Mutating an antibody Fv against a Verrucomicrobiota aminotransferase domain protein

The target was the aminotransferase class I/classII large domain-containing protein from a Verrucomicrobiota bacterium.

Target sequence: MRNLPFYRANFKEIIRLREQVASALASVGFVVLPSQTNFLLVKPPRLVARTWQRKLREHNVLVRWFSDSRVKDYLRITIGSEKEMGALMRTVKAILKR

Starting Fv, numbered sequentially along each chain: VH: QVQLQESGPGLVAPSQSLSITCTVSGFSLTSYIVNWVRQPPGKGLEWLGMIREDGSTNYNSALKSRLSISKDNSKSQVFLKMNSLHTDDTARYYCARYDYNSGFYWGQGTTLTVSS VL: DIVLTQSPASLSASVGETVTITCRASGNALELLAWYQQKQGKSPQLLVYYADNLEDGVPSRFSGSGSGTQYSLKINSLQPEDFGSYYCQHYDSKSVTFGGGTKLEIK

Co-folded model of the target and the binder:
Amino acid sequence: MRNLPFYRANFKEIIRLREQVASALASVGFVVLPSQTNFLLVKPPRLVARTWQRKLREHNVLVRWFSDSRVKDYLRITIGSEKEMGALMRTVKAILKR
Amino acid sequence: QVQLQESGPGLVAPSQSLSITCTVSGFSLTSYIVNWVRQPPGKGLEWLGMIREDGSTNYNSALKSRLSISKDNSKSQVFLKMNSLHTDDTARYYCARYDYNSGFYWGQGTTLTVSS
Amino acid sequence: DIVLTQSPASLSASVGETVTITCRASGNALELLAWYQQKQGKSPQLLVYYADNLEDGVPSRFSGSGSGTQYSLKINSLQPEDFGSYYCQHYDSKSVTFGGGTKLEIK
């Protein structure tokens, strides 16, 4: 059960983590759109976004992909806990491994 | 094959400026980030800054008032300029390509001595 | 900026021993951490990237591990060519940071 109360400290932590994850994804080749929300829109490297979504899901990392032609190159990643963002980056690392 | 070759003046007097050129081959500067790193004799590695594919830069905050990094994509050259040199700037200067799928691929480095 | 504290600064070991070098980050490095070997008078050479991915051509006696703020490089069964200096590195889209280095010397 998700317990995410709407609180000022919680917003500050989300913003900090959003910026950290955005910088990390950019450093491994993602194009990361600017965000003022609790999610990021990102264009992944090397593989199409739908394939990335499938590979992430195989590691229990859930992100959104949309078939709409305007956004089909992007993934939507909701900013979760530090633990969840760590898992995201570990999985991203595994998918990028040659 | 990927190569980075640094060339610079070798010896410079204090208060003057440094200009070092990194000539690259085997890749395009429009596709990779290039970093500059220095290493004083017997000491560790210190990052100086980077220039991205699009020409934008970031610098080590402690040194940014004295640093400028630029490039010429058509000549496959990246330039490091540092003003107001001190003897503490004596070091081996490296350029390195950042490889998104691994880490830094380094040049051989060039030595700068700052001495009267 | 993430600060990396590398330990030990100096380490003596014999050929055939196993050693571990550690790198502590001041904040979560998100496994964007690399390890380099530097022989005297030479450029650094990449050993490990993304915390635990071994670079092609690096002997399997090298391994990286860690997550969050704690990272390690392990060298099994040291060989004479393994003596030198080792550096951890964190990188993101805006900056790069190096650990202070570990000099690995023959005992």
């Amino acid at each position: 059960m998700r317990n995410l109360p709407f609180y000022r400290a919680n917003f500050k932590e989300i913003i900090r983590l959003r910026e950290q994850v955005a910088s990390a994804l950019a450093s491994v080749g993602f194009v990361v759109l600017p965000s003022q929300t609790n999610f990021l829109l990102v264009k992944p490297p090397r593989l199409v976004a739908r394939t990335w979504q499938r590979k992430l899901r195989e590691h229990n990392v859930l992100v959104r992909w949309f078939s709409d032609s305007r956004v089909k190159d992007y993934l939507r990643i909701t900013i979760g806990s530090e633990k969840e963002m760590g898992a995201l980056m570990r999985t991203v690392k595994a998918i990028l491994k040659r | 094959q990927v190569q980075l070759q640094e060339s610079g003046p070798g010896l410079v007097a204090p208060s003057q400026s440094l200009s070092i050129t990194c000539t690259v081959s085997g890749f395009s500067l429009t596709s990779y980030i290039v970093n500059w790193v220095r290493q004083p004799p017997g000491k560790g590695l210190e990052w100086l800054g980077m220039i991205r594919e699009d020409g934008s830069t970031n610098y080590n905050s402690a040194l940014k008032s004295r640093l400028s990094i630029s490039k010429d994509n058509s000549k496959s050259q990246v330039f490091l300029k540092m003003n107001s040199l001190h003897t503490d700037d004596t070091a081996r200067y490296y350029c390195a390509r950042y490889d998104y799928n691994s880490g830094f691929y380094w040049g051989q480095g060039t030595t700068l001595t700052v001495s009267s | 900026d993430i600060v990396l504290t590398q330990s030990p600064a100096s380490l003596s070991a014999s050929v055939g021993e196993t050693v571990t070098i550690t790198c502590r980050a001041s904040g979560n490095a998100l496994e964007l951490l690399a390890w380099y070997q530097q022989k005297q008078g030479k450029s650094p050479q990449l050993l490990v990237y993304y915390a635990d991915n071994l670079e092609d051509g690096v002997p399997s006696r090298f391994s990286g591990s860690g997550s969050g703020t704690q990272y390690s490089l392990k060298i099994n069964s040291l060989q004479p060519e393994d003596f030198g200096s080792y550096y951890c590195q964190h990188y993101d889209s805006k900056s790069v940071t190096f650990g202070g280095g570990t000099k690995l010397e023959i005992k």

The structures and binding effects below may be plausible, but all were computed and none was measured.

1. The first variant carried light Y91E, replacing a CDR-L3 tyrosine that only grazed target Ser27. It ranked far worse than the starting design, which remained the parent. The complex could not be modelled reliably, and so slight a contact hardly explains the drop. Added negative charge may have been unwelcome here.

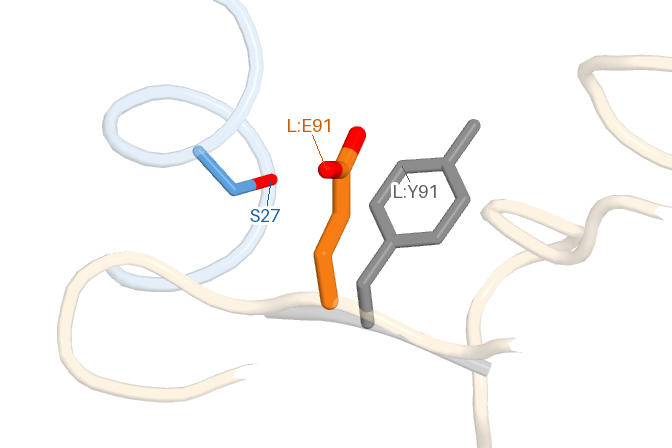
Light Y91E beside target Ser27, with the old side chain in gray, the new one in orange and the target in blue. Only one of the repeated predictions is pictured each time, with dashes for its possible hydrogen bonds; the discussion ignores those that don't recur across predictions.

2. Light Y50W changed a CDR-L2 tyrosine that lay against target Val28 and Lys93 and hydrogen-bonded to Lys93 through its backbone. The variant was predicted to bind better and became the parent. Tryptophan kept those contacts and also reached target Leu96, so its larger ring probably covered more of this mostly nonpolar patch.

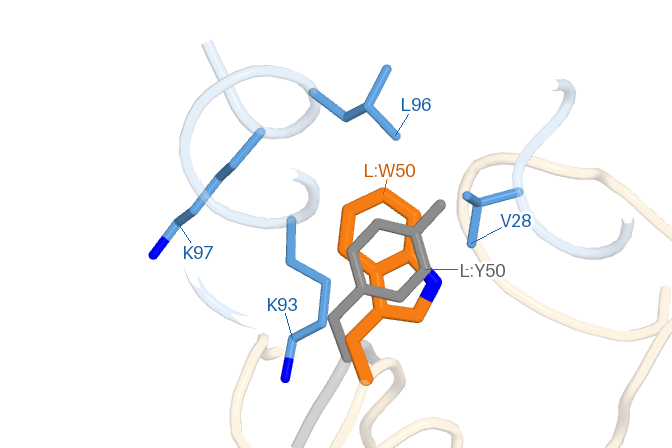
Light Y50W with target Val28, Lys93, Leu96 and Lys97.

3. Light W50V put valine in place of the tryptophan spanning target Val28, Lys93 and Leu96. Predicted binding was far worse, and Trp50 stayed in the light chain. No dependable binding geometry emerged. Valine is hydrophobic too, but was presumably too short to reach across the patch.

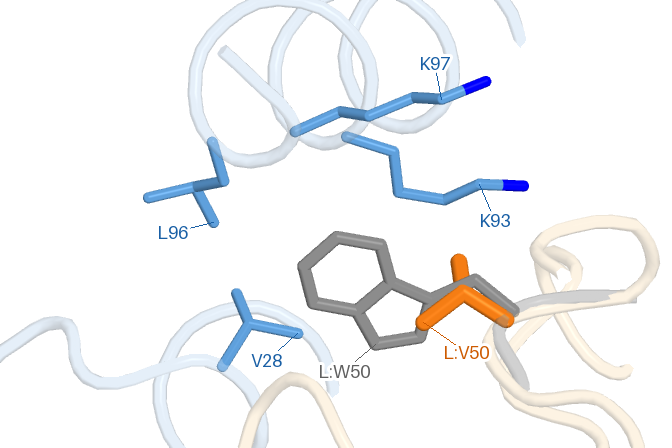
Light W50V laid onto the parent's pose, with target Val28, Lys93, Leu96 and Lys97.

4. In CDR-H3, heavy N101H altered an asparagine with no consistent target contact. The ranking was essentially unchanged, and the mutation was not kept. Histidine only brushed target Val28, Arg46 and Leu96, apparently too lightly to matter.

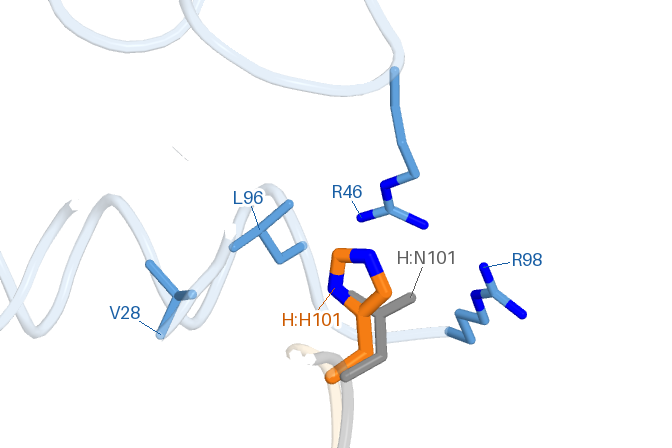
Heavy N101H near target Val28, Arg46, Leu96 and Arg98.

5. Light L30W replaced a CDR-L1 leucine that rested on target Gln20 and Met89. The modelled interface improved, making this the new parent. Tryptophan spread over target Leu17, Gln20, Val21, Ala24, Met85 and Gly86, and hydrogen-bonded to Gln20 and, through its backbone, to Lys93. Filling this largely hydrophobic surface between helices probably outweighed the losses nearby: light Glu31 no longer lay against target Arg90, and light Trp50 lost its backbone bond to target Lys93.

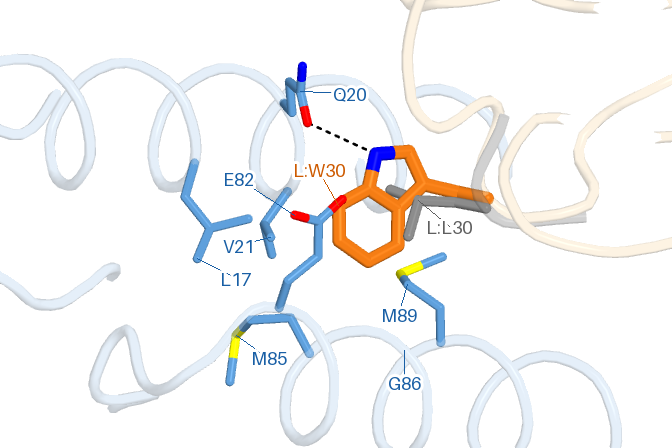
Light L30W among target Leu17, Gln20, Val21, Glu82, Met85, Gly86 and Met89.

6. Light Y91N and D92N came together. In the parent, light Tyr91 leaned on target Ser27, while light Asp92 skimmed target Ser23 and Ser27. The pair ranked better, and both were carried forward. Each asparagine made only faint contact, but light Glu55 gained a salt bridge to target Arg98, and light Ser93 traded its hydrogen bonding with target Ser23 for packing against Ser27. Removing a negative charge may have helped, which would fit the Y91E result, but neither mutation can be credited alone.

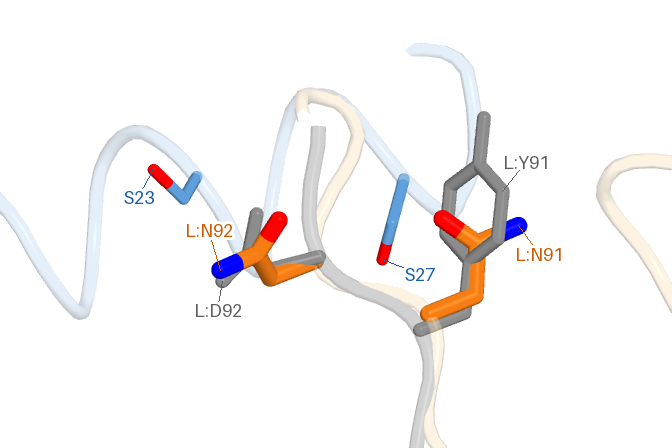
Light Y91N and D92N with target Ser23 and Ser27.

7. Light N28L and L32Y changed an asparagine that hydrogen-bonded to target Glu82 and a leucine that sat against target Ala24. This variant ranked far worse and was dropped. Light Leu28 touched Glu82 without the bond, while light Tyr32 met target Val28, Met89 and Lys93 and bonded to the Met89 backbone. Light Trp30 lost its hydrogen bonds and light Trp50 left target Val28, although Trp50 and light Asp52 gained contacts with target lysines. The tyrosine may have crowded the tryptophans, but its effect cannot be separated from that of N28L.

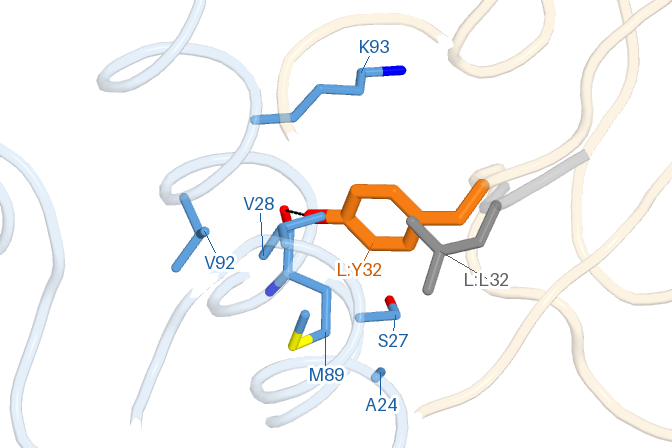
Light L32Y with target Ala24, Ser27, Val28, Met89, Val92 and Lys93.

8. Light W30E swapped out the tryptophan that bridged the target helices, from Leu17 and Val21 across to Met85 and Met89. The variant was predicted to bind far worse, so the parent stood. It could not be placed on the target with confidence. Glutamate probably both left the hydrophobic surface uncovered and brought a charge that was costly to bury.

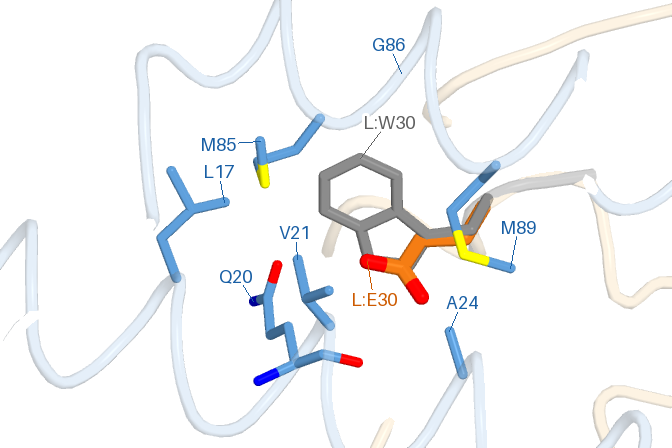
Light W30E superimposed on the parent's pose, with target Leu17, Gln20, Val21, Ala24, Met85, Gly86 and Met89.

9. Light E31Y replaced a glutamate that formed a salt bridge with target Lys93. It ranked better and became the parent. Tyrosine lay along target Met89, Arg90 and Lys93 and hydrogen-bonded to Arg90. Target Lys93 lost its bond to the light Trp30 backbone but gained a salt bridge with light Asp52. The ring likely suited the long aliphatic stems of these target side chains, while the aspartate took over the charge pairing.

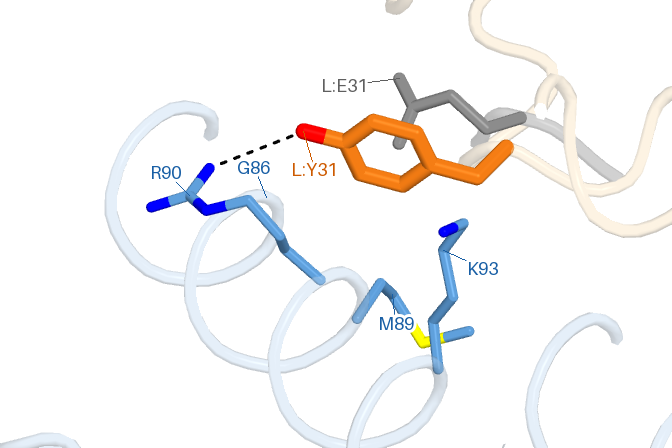
Light E31Y with target Gly86, Met89, Arg90 and Lys93.

10. Light Y31F removed the hydroxyl from the tyrosine that touched target Met89, Arg90 and Lys93. The modelled interface deteriorated, and tyrosine was retained. Phenylalanine contacted target Val28, Met89 and Lys93 but let go of Arg90. New contacts from light Leu32, Trp50 and Asn91 did not compensate, suggesting that the hydroxyl's bond to target Arg90 mattered.

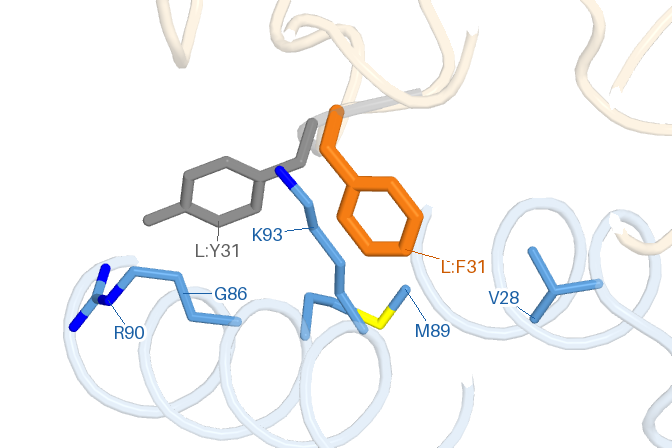
Light Y31F with target Val28, Gly86, Met89, Arg90 and Lys93.

11. In CDR-L2, light N53W replaced an asparagine hydrogen-bonded to target Lys93. Predicted binding stayed about level, and the parent was kept. Tryptophan rested on target Lys93, Leu96 and Lys97, and light Ser93 gained a bond to the target Ser23 backbone. The added contacts may simply have offset the lost hydrogen bond.

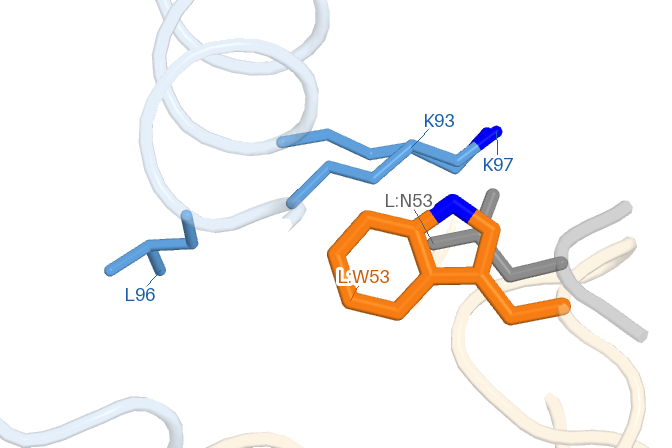
Light N53W beside target Lys93, Leu96 and Lys97.

12. Light Y31Q put glutamine where tyrosine had covered target Met89, Arg90 and Lys93. This ranked worse than the parent and was discarded. Glutamine still touched Arg90 and Lys93, and both it and the light Trp50 backbone bonded to Lys93, but its contact with Met89 and bond to Arg90 were missing. Together with Y31F, this suggested that the site favored a ring and a hydroxyl in combination.

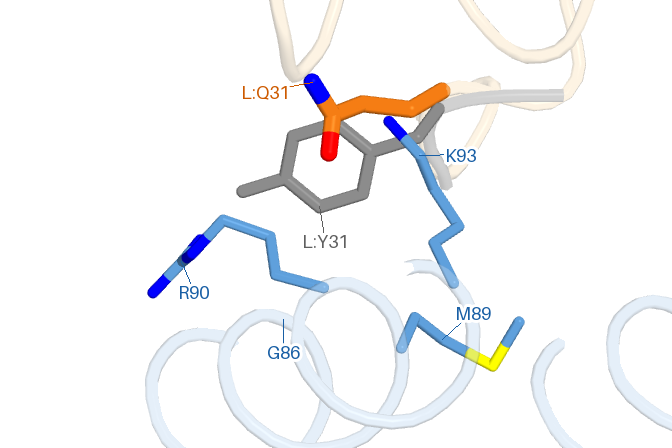
Light Y31Q with target Gly86, Met89, Arg90 and Lys93.

13. Light W50E replaced a tryptophan that by now lay over target Val28, Met89, Val92 and Lys93. The variant was predicted to bind worse and was not kept. Glutamate touched only Lys93, although heavy Asn101 picked up contacts with target Val28 and light Ser93 bonded to the target Ser23 backbone. Lost nonpolar coverage was the likely cost. The lysine's positive charge may explain why glutamate kept a defined pose where valine, in an earlier parent, had not.

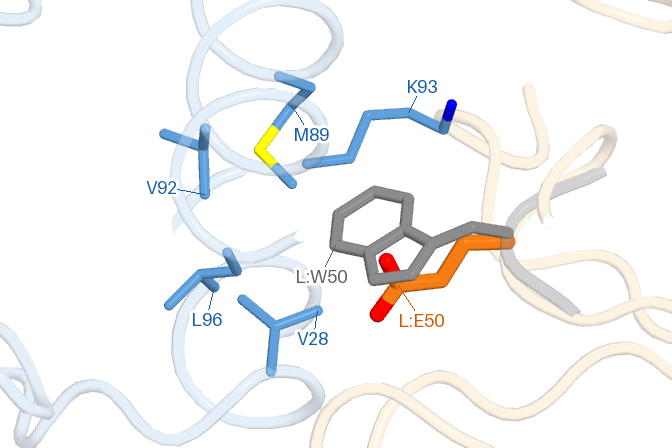
Light W50E with target Val28, Met89, Val92, Lys93 and Leu96.

14. Light N28Y changed the asparagine that hydrogen-bonded to target Glu82. The modelled interface deteriorated, so asparagine remained. Like leucine before it, tyrosine lay against Glu82 without bonding to it. The carboxylate was probably better served by a short, well-placed donor than by bulk.

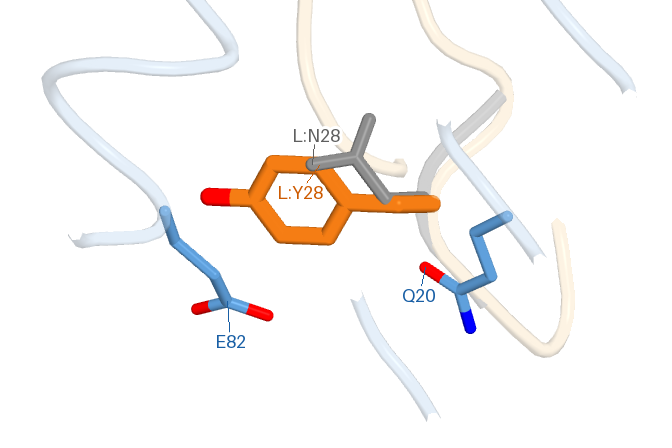
Light N28Y near target Gln20 and Glu82.

15. Light W30N substituted asparagine for the tryptophan that covered the surface between the target helices and bonded to target Gln20. It ranked far worse, leaving the parent in place. No trustworthy pose was found. Since a neutral polar residue fared badly just as glutamate had, losing the large hydrophobic side chain was probably damaging regardless of charge.

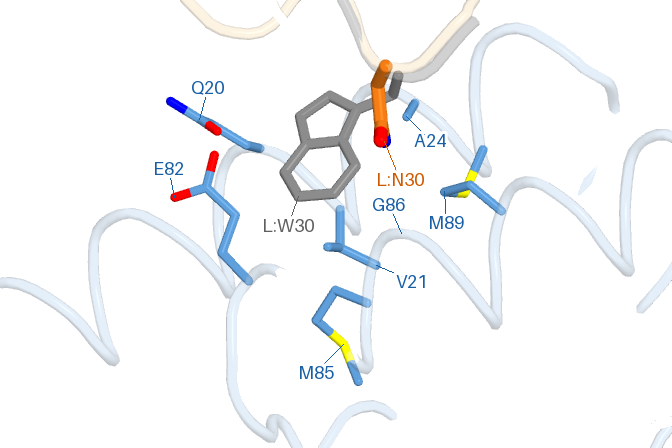
Light W30N laid onto the parent's pose, with target Gln20, Val21, Ala24, Glu82, Met85, Gly86 and Met89.

The best design overall was variant 9, carrying light L30W, E31Y, Y50W, Y91N and D92N with an unchanged heavy chain. It ranked far better than the start, and its interface was predicted with confidence.

Final sequence: VH: QVQLQESGPGLVAPSQSLSITCTVSGFSLTSYIVNWVRQPPGKGLEWLGMIREDGSTNYNSALKSRLSISKDNSKSQVFLKMNSLHTDDTARYYCARYDYNSGFYWGQGTTLTVSS VL: DIVLTQSPASLSASVGETVTITCRASGNAWYLLAWYQQKQGKSPQLLVYWADNLEDGVPSRFSGSGSGTQYSLKINSLQPEDFGSYYCQHNNSKSVTFGGGTKLEIK

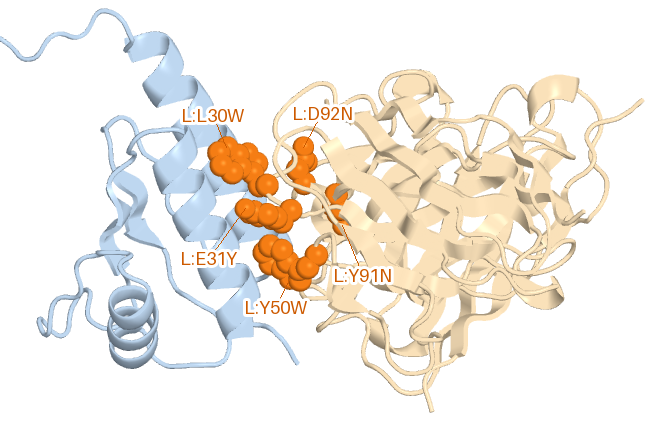
The final complex, with the target in pale blue, the binder in pale orange and the side chains that differ from the start as orange spheres.

Against this target, the predictions favored large aromatics at three light-chain positions. Trp30 filled the surface around target Leu17, Val21, Ala24 and Met85 while bonding to Gln20. Light Trp50 covered target Val28, Met89, Val92 and Lys93, and light Tyr31 supplied both a ring against target Met89 and a hydroxyl for Arg90.

Around that core, the favored design used small polar partners: light Asn28 for target Glu82, and light Asp52 and Asn53 for target Lys93. It also had neutral asparagines at light 91 and 92, supported only as a pair, and kept light Leu32 against target Ala24. Heavy Tyr98, Tyr100 and Asn101 added contacts at target Ser27 to Gly29 and Leu96.

The predictions disfavored small or acidic residues at light 30 and 50, glutamate at light 91, losing either the ring or the hydroxyl at light 31, and trading the hydrogen bond at light 28 for bulk. Tyrosine at light 32 remained suspect, though untested alone, and larger rings at light 53 or heavy 101 brought no predicted gain.